# Side-chain swaps in a minibinder against an ECF sigma factor

A tryptophan stands out on a helical face of the target, an RNA polymerase ECF-subfamily sigma factor from Actinomycetes, with other aromatic residues and several acidic ones around it. Nothing here has been measured: all structures and effects on binding are computed.

Target sequence: MSAQSEDFDAFYTATHKRMVATVYAMTGDLVEAEDAVQEAYVRAWQRWDRLTRDDGDPLPWVRTVAMRLAISTWRRTRGRLLAHFRHGPDADVPELSADRVALLNALRELNPDQRQVVILHHLLDLPVEQVARETGASSGAVRTRLSRARKALGERLAEPTVFTTEGVVRHG

Starting binder, 75 residues: MEETLAQIEELLAQYLGPGKMAMVRMLVKLVKENRDDVEVAREILQIIIDGVRDSIPPEAYEELKRLARRVLGED

At the start, the binder's second helix lies against target Phe8, Tyr12, Tyr41, Val42 and Trp45, and backbone near its beginning hydrogen-bonds to target Asp9. The third helix meets target Trp45 and Gln46. Each step makes one swap in the parent, meaning the best binder so far.

## Step 1: Leu27→Phe

Binder Leu27, in helix 2, only grazes target Trp45. Is Leu27→Phe worth making if the goal is tighter binding?

Result: No, it is predicted to bind worse, and the parent stays. The variant cannot be placed reliably on the target, perhaps because the ring fits poorly where leucine sits.

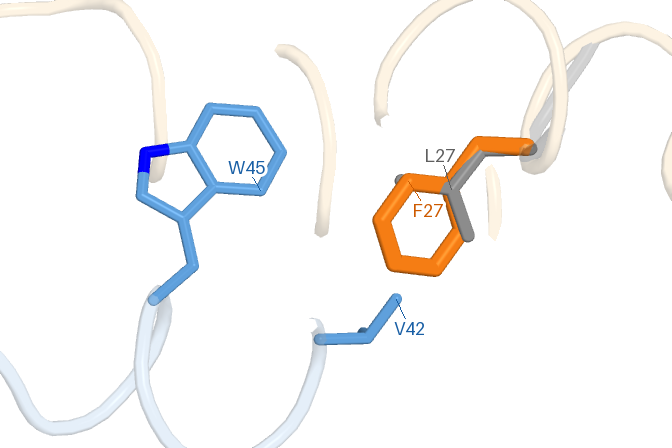
Leu27→Phe laid onto the parent's pose, with the old side chain gray, the new one orange, and target Val42 and Trp45 blue. Each close-up shows one of several predicted models, with close polar atoms joined by dashes; the text counts only contacts that most of the models share.

## Step 2: Glu33→Lys

Binder Glu33, late in helix 2, brushes target His84. Is it true that Glu33→Lys leaves binding unaffected?

Result: No, predicted binding rises, and this variant becomes the parent. Lys33 has no lasting target contact, so contacts do not explain the gain. Reversing the charge may suit the site's acidic character.

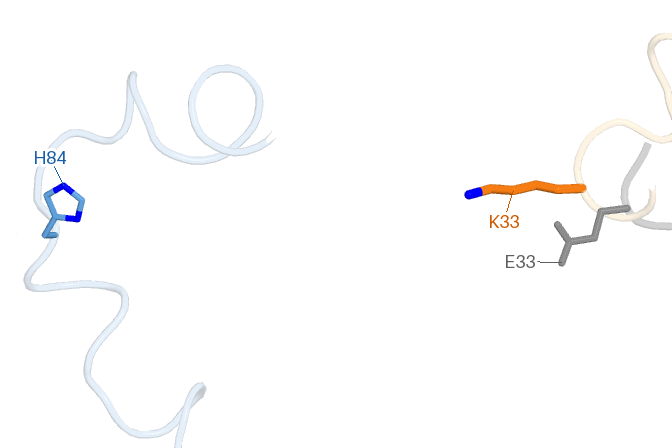
Glu33→Lys beside target His84.

## Step 3: Ile47→Tyr

Binder Ile47, in helix 3, rests against target Gln46. Is binding weaker or stronger with Ile47→Tyr?

Result: Weaker, by prediction, so Ile47 stays. No dependable bound arrangement emerges. A long aromatic side chain may be a poor substitute for compact, branched isoleucine.

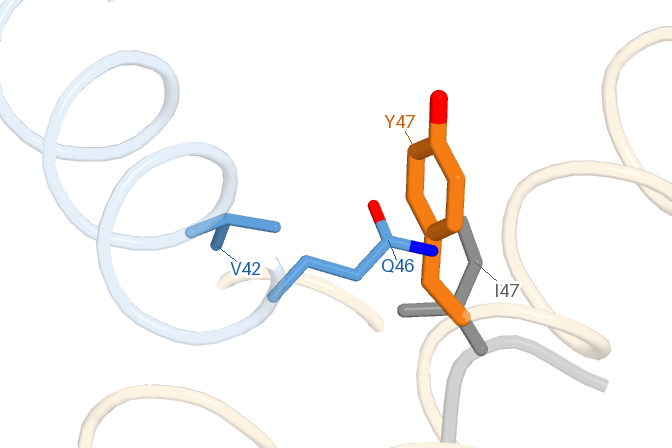
Ile47→Tyr with target Val42 and Gln46.

## Step 4: Val52→Leu

Binder Val52, in helix 3, leans on target Trp45. Does Val52→Leu make the binder less effective?

Result: Yes, it is modelled as less effective and is dropped. Its placement is uncertain. Both residues are hydrophobic, which suggests that length or branching matters beside the tryptophan.

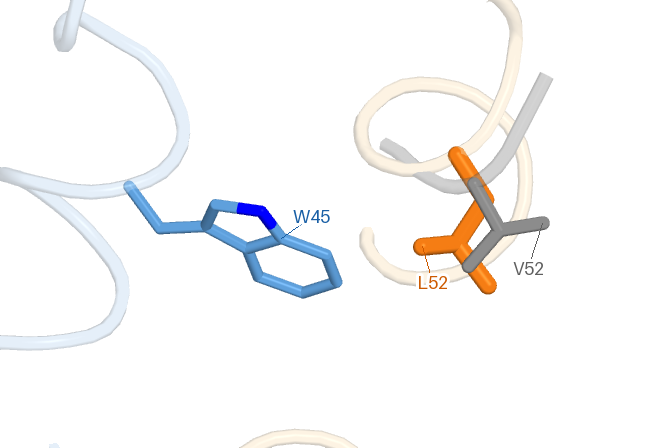
Val52→Leu beside target Trp45.

## Step 5: Leu27→His

In the current parent, binder Leu27 lies against target Val42. In which direction does Leu27→His push binding?

Result: Downward in the prediction, so Leu27 remains. As with phenylalanine, no clear binding position is found. A flat, partly polar ring probably matches the target's valine less well than leucine does.

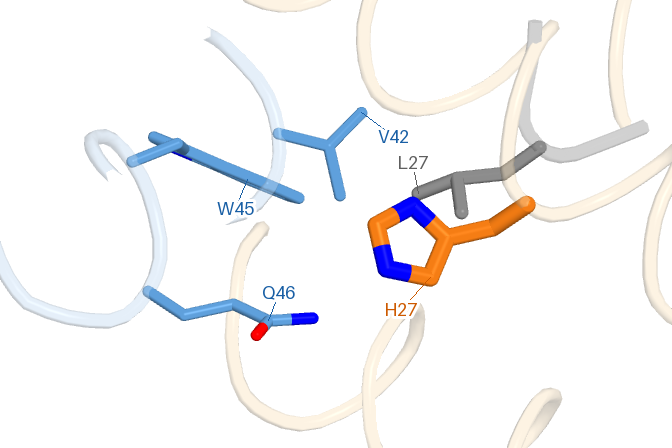
Leu27→His with target Val42, Trp45 and Gln46.

## Step 6: Ala22→Leu

Binder Ala22, early in helix 2, sets its methyl group against target Tyr12. Compared with the parent, does Ala22→Leu improve binding?

Result: No, predicted binding declines sharply, and the parent stands. The variant has no trustworthy docked structure. The helix may pass too close to the tyrosine to accommodate leucine.

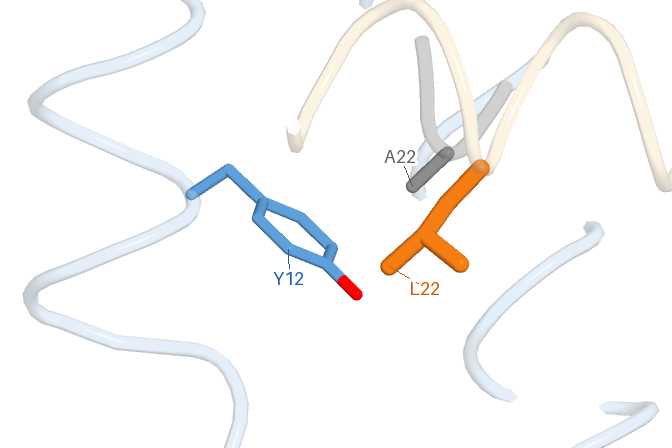
Ala22→Leu beside target Tyr12.

## Step 7: Met23→Ala

Binder Met23, in helix 2, nestles among target Phe8, Tyr12, Tyr41, Val42 and Trp45. Is Met23→Ala worth synthesizing for a tighter grip?

Result: Probably not; computed binding is about the same, and Met23 is kept. Ala23 reaches only target Trp45, which binder Val24 now touches too. That added packing may offset part of the loss.

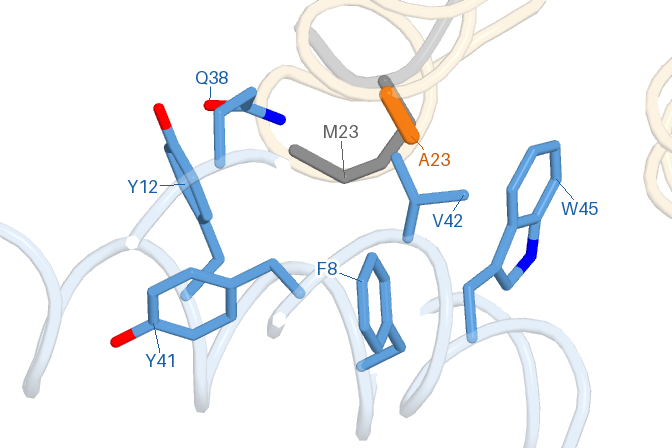
Met23→Ala among target Phe8, Tyr12, Tyr41, Val42 and Trp45.

## Step 8: Ile47→Leu

Binder Ile47 contacts target Gln46, and leucine is its isomer. Is binding unaffected by Ile47→Leu?

Result: No, it is expected to drop, and the swap is discarded. The bound arrangement is again uncertain. Since both tyrosine and leucine fall short, isoleucine's particular shape seems to count for more than hydrophobicity alone.

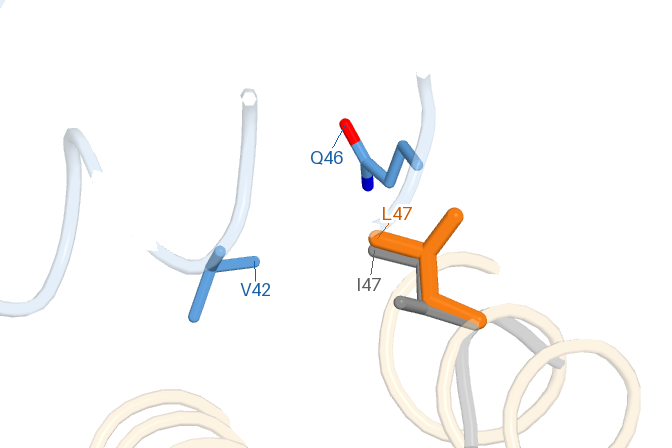
Ile47→Leu with target Val42 and Gln46.

## Step 9: Leu30→Gln

Binder Leu30, in helix 2, touches target His84 and Phe85 in the starting design but has no stable partner in the parent. Weaker or stronger: the binder with Leu30→Gln?

Result: Much stronger, by prediction, and it becomes the parent, carrying Lys33 along. Gln30 also lacks a stable target contact, and binder Lys20 loses its packing against target Ser5, so the contacts offer no explanation. A polar amide may simply suit a position left facing water.

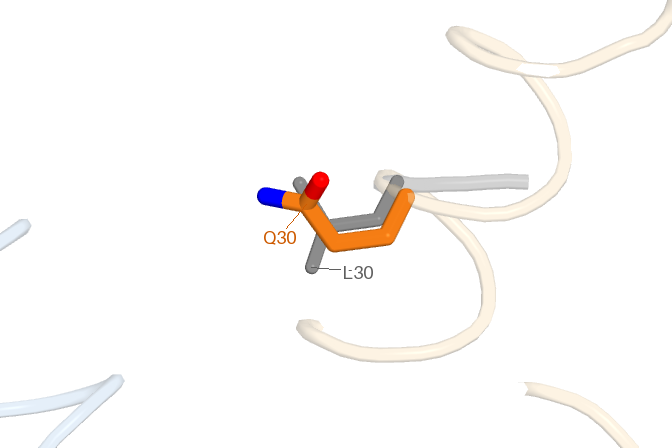
Leu30→Gln, with no target residue near enough to draw.

## Step 10: Met23→Ile

Binder Met23 still touches target Phe8, Tyr12, Tyr41, Val42 and Trp45. Does Met23→Ile leave the binder less effective?

Result: Yes, far less in the prediction, so Met23 stays. Ile23 keeps the aromatic partners but loses target Val42, and the binder shifts. Its Lys20 now packs against and hydrogen-bonds to target Ser5, and its Met26 meets target Phe85. Given that alanine is tolerated, the likely trouble is awkward bulk near the backbone.

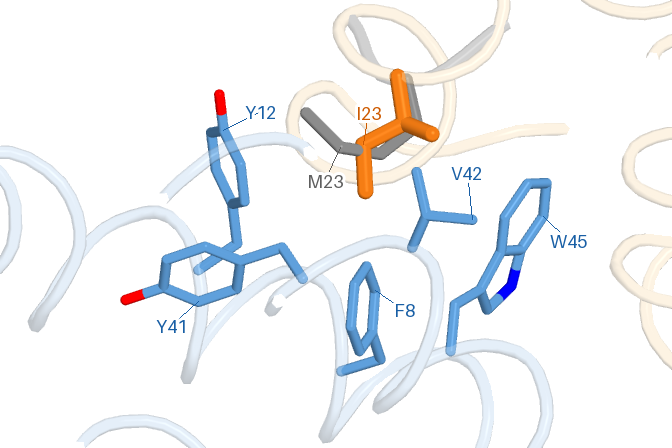
Met23→Ile, with the parent laid onto the new pose, among target Phe8, Tyr12, Tyr41, Val42 and Trp45.

## Step 11: Gly51→Val

Binder Gly51, in helix 3, makes only glancing contact with target Trp45. Which way does Gly51→Val move binding?

Result: Downward, as modelled, and Gly51 is retained. Val51 packs against target Trp45 and Gln46 and forms a backbone hydrogen bond to Trp45. The binder moves: its Lys20 gains target Ser5 and its Val24 gains target Trp45, but its Ile47 leaves target Gln46. Making room for valine apparently costs more than the new contacts return.

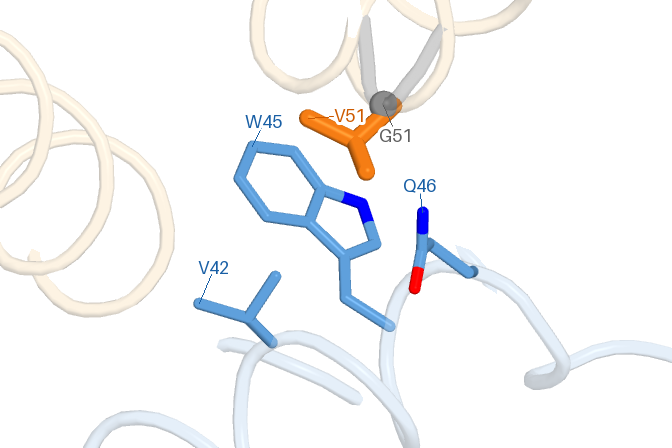
Gly51→Val, with the parent laid onto the new pose, near target Val42, Trp45 and Gln46.

## Step 12: Leu27→Lys

Binder Leu27 sits against target Val42. Does the Leu27→Lys version bind better than the parent?

Result: No, computed binding declines, and leucine stays. Lys27 keeps the Val42 contact and adds a salt bridge to target Glu39. Partly burying a charge may outweigh that pairing; taken with the two ring swaps, this suggests a preference for a nonpolar, aliphatic side chain.

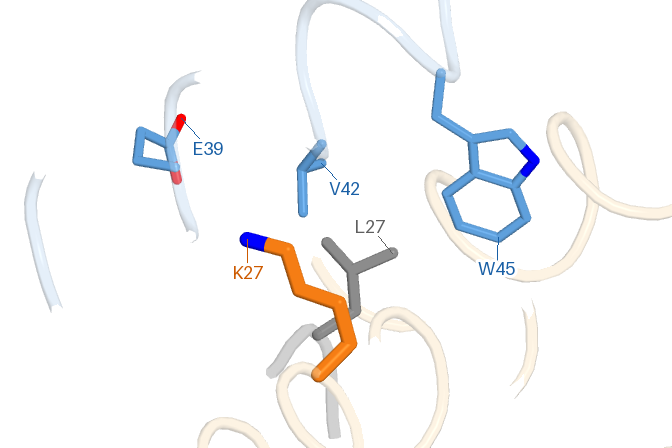
Leu27→Lys with target Glu39, Val42 and Trp45.

## Step 13: Ala22→Tyr

Binder Ala22 touches the ring of target Tyr12. Is Ala22→Tyr worth making for tighter binding?

Result: No, it is predicted to bind far worse and is set aside. Aromatic rings can stack, but no reliable complex appears here. As with leucine, lack of room is a plausible cause.

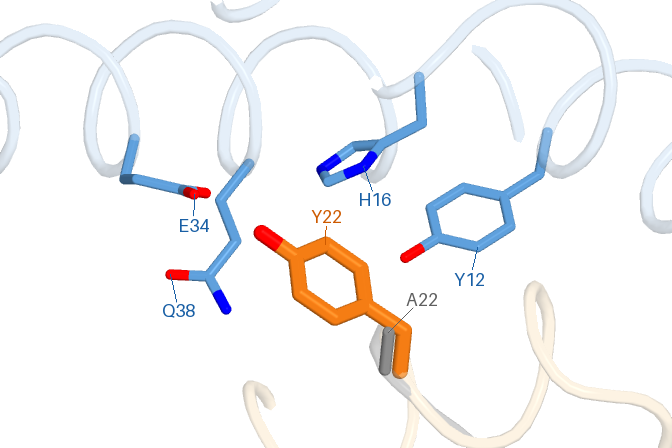
Ala22→Tyr with target Tyr12, His16, Glu34 and Gln38.

## Step 14: Ala22→Lys

Ala22→Lys puts a flexible, charged chain where the binder's alanine meets target Tyr12. Is it true that binding stays the same?

Result: No, predicted binding falls steeply, so Ala22 remains. Lys22 still touches Tyr12, but binder Pro18 loses contact with target Asp9. Even a flexible chain seems to disturb the seating of this end of the helix.

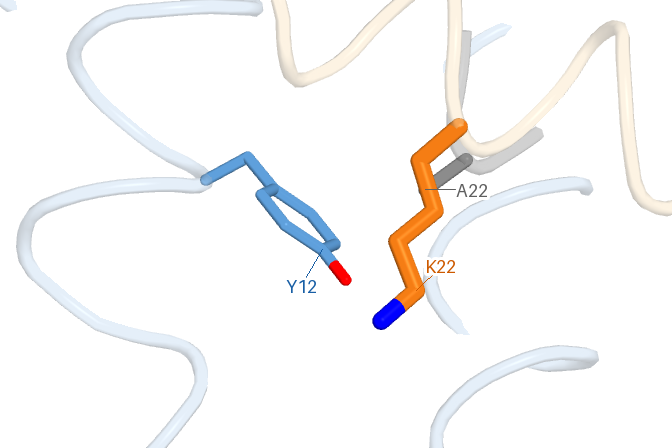
Ala22→Lys beside target Tyr12.

## Step 15: Met23→Tyr

Binder Met23 contacts the target's aromatic cluster and Val42. Is binding weaker or stronger with Met23→Tyr?

Result: Much weaker, as computed, and the parent is unchanged. The variant finds no convincing position. A rigid ring probably cannot fit a pocket that accepts pliable methionine or small alanine.

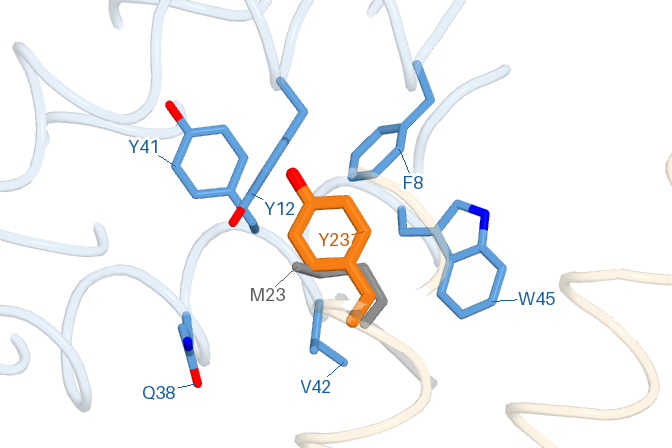
Met23→Tyr laid onto the parent's pose, among target Phe8, Tyr12, Tyr41, Val42 and Trp45.

## Step 16: Ala22→Phe

Ala22→Phe replaces the binder's methyl group against target Tyr12 with a nonpolar ring. Does it make the binder less effective?

Result: Yes, the predicted loss is large, and alanine is kept. The bound structure is uncertain. Aliphatic, charged and aromatic replacements all fare badly, pointing to size as the shared problem.

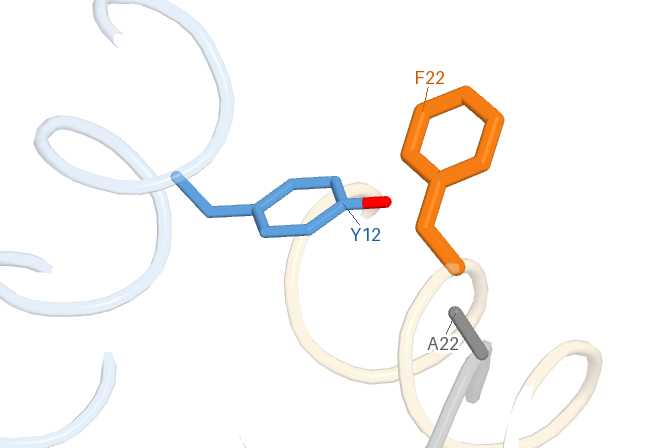
Ala22→Phe beside target Tyr12.

## Step 17: Gly51→Pro

Binder Gly51 just skims target Trp45. In which direction does Gly51→Pro send binding?

Result: Steeply downward in the prediction, so glycine stays. Pro51 lies against target Trp45 and Gln46 in a shifted complex. Binder Val24 gains target Trp45 and binder Gln30 gains target Phe85, while binder Ile47 again loses target Gln46. Proline probably adds helix distortion to the crowding suspected with valine.

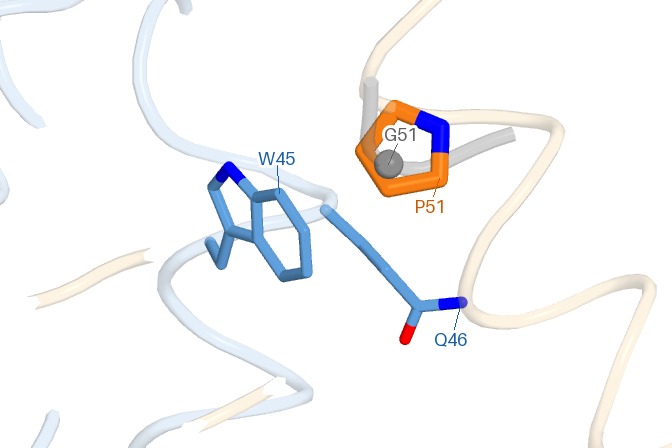
Gly51→Pro, with the parent laid onto the new pose, near target Trp45 and Gln46.

## Step 18: Met26→Tyr

Binder Met26, in helix 2, rests on target Gln38. Compared with the parent, does Met26→Tyr improve binding?

Result: Yes, predicted binding improves, and the swap is kept. Tyr26 spreads across target Gln38, Glu39 and Val42 and hydrogen-bonds to Glu39. Binder Lys29 gains a salt bridge to target Asp35, while binder Lys20 and Asp54 pick up target Ser5 and Met1, respectively. A ring tipped with a hydroxyl plausibly suits this partly nonpolar, partly acidic patch.

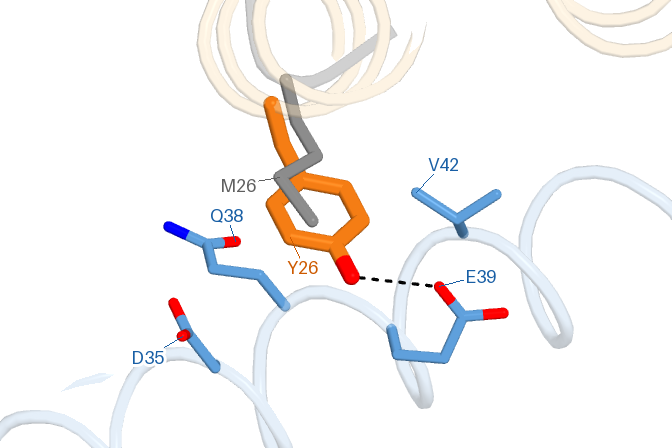
Met26→Tyr with target Asp35, Gln38, Glu39 and Val42.

## What this target wants

The best design combines Glu33→Lys, Leu30→Gln and Met26→Tyr. It is predicted to bind far better than the start, with a confidently modelled interface.

Final sequence: MEETLAQIEELLAQYLGPGKMAMVRYLVKQVKKNRDDVEVAREILQIIIDGVRDSIPPEAYEELKRLARRVLGED

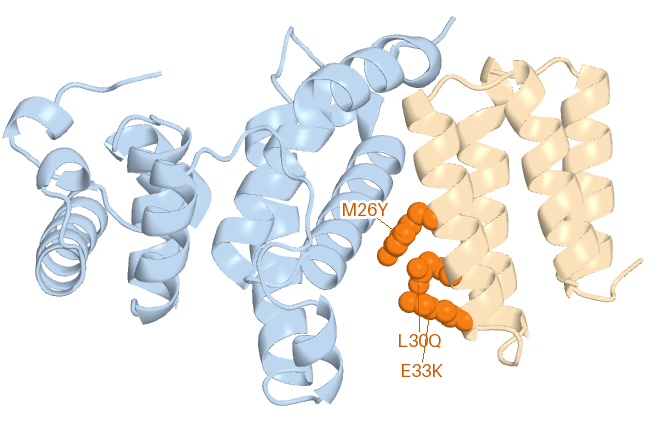
The final complex, with the target pale blue, the binder pale orange and the side chains changed from the start as orange spheres.

The predictions favor a binder whose second helix sits close to the target. The backbone of binder Gly19 and Lys20 hydrogen-bonds to target Asp9, and Lys20 also lies along target Ser5, Phe8 and Trp45. Binder position 22 does best with small alanine against target Tyr12. Position 23 suits flexible methionine in the aromatic pocket, though alanine does about as well.

Farther along the binder, the favored residues are Tyr26 against target Gln38, Glu39 and Val42, and Leu27 against Val42, with Lys29 pairing with target Asp35. Polar Gln30 and positive Lys33 help without lasting contacts. In helix 3, the predictions prefer branched Ile47 at target Gln46, and Gly51 and compact Val52 beside target Trp45.

They argue against enlarging binder positions 22 and 51, putting isoleucine or tyrosine at 23, placing a ring or lysine at 27, and treating leucine as interchangeable with Ile47 or Val52. On this surface, an added contact does not by itself mean better predicted binding.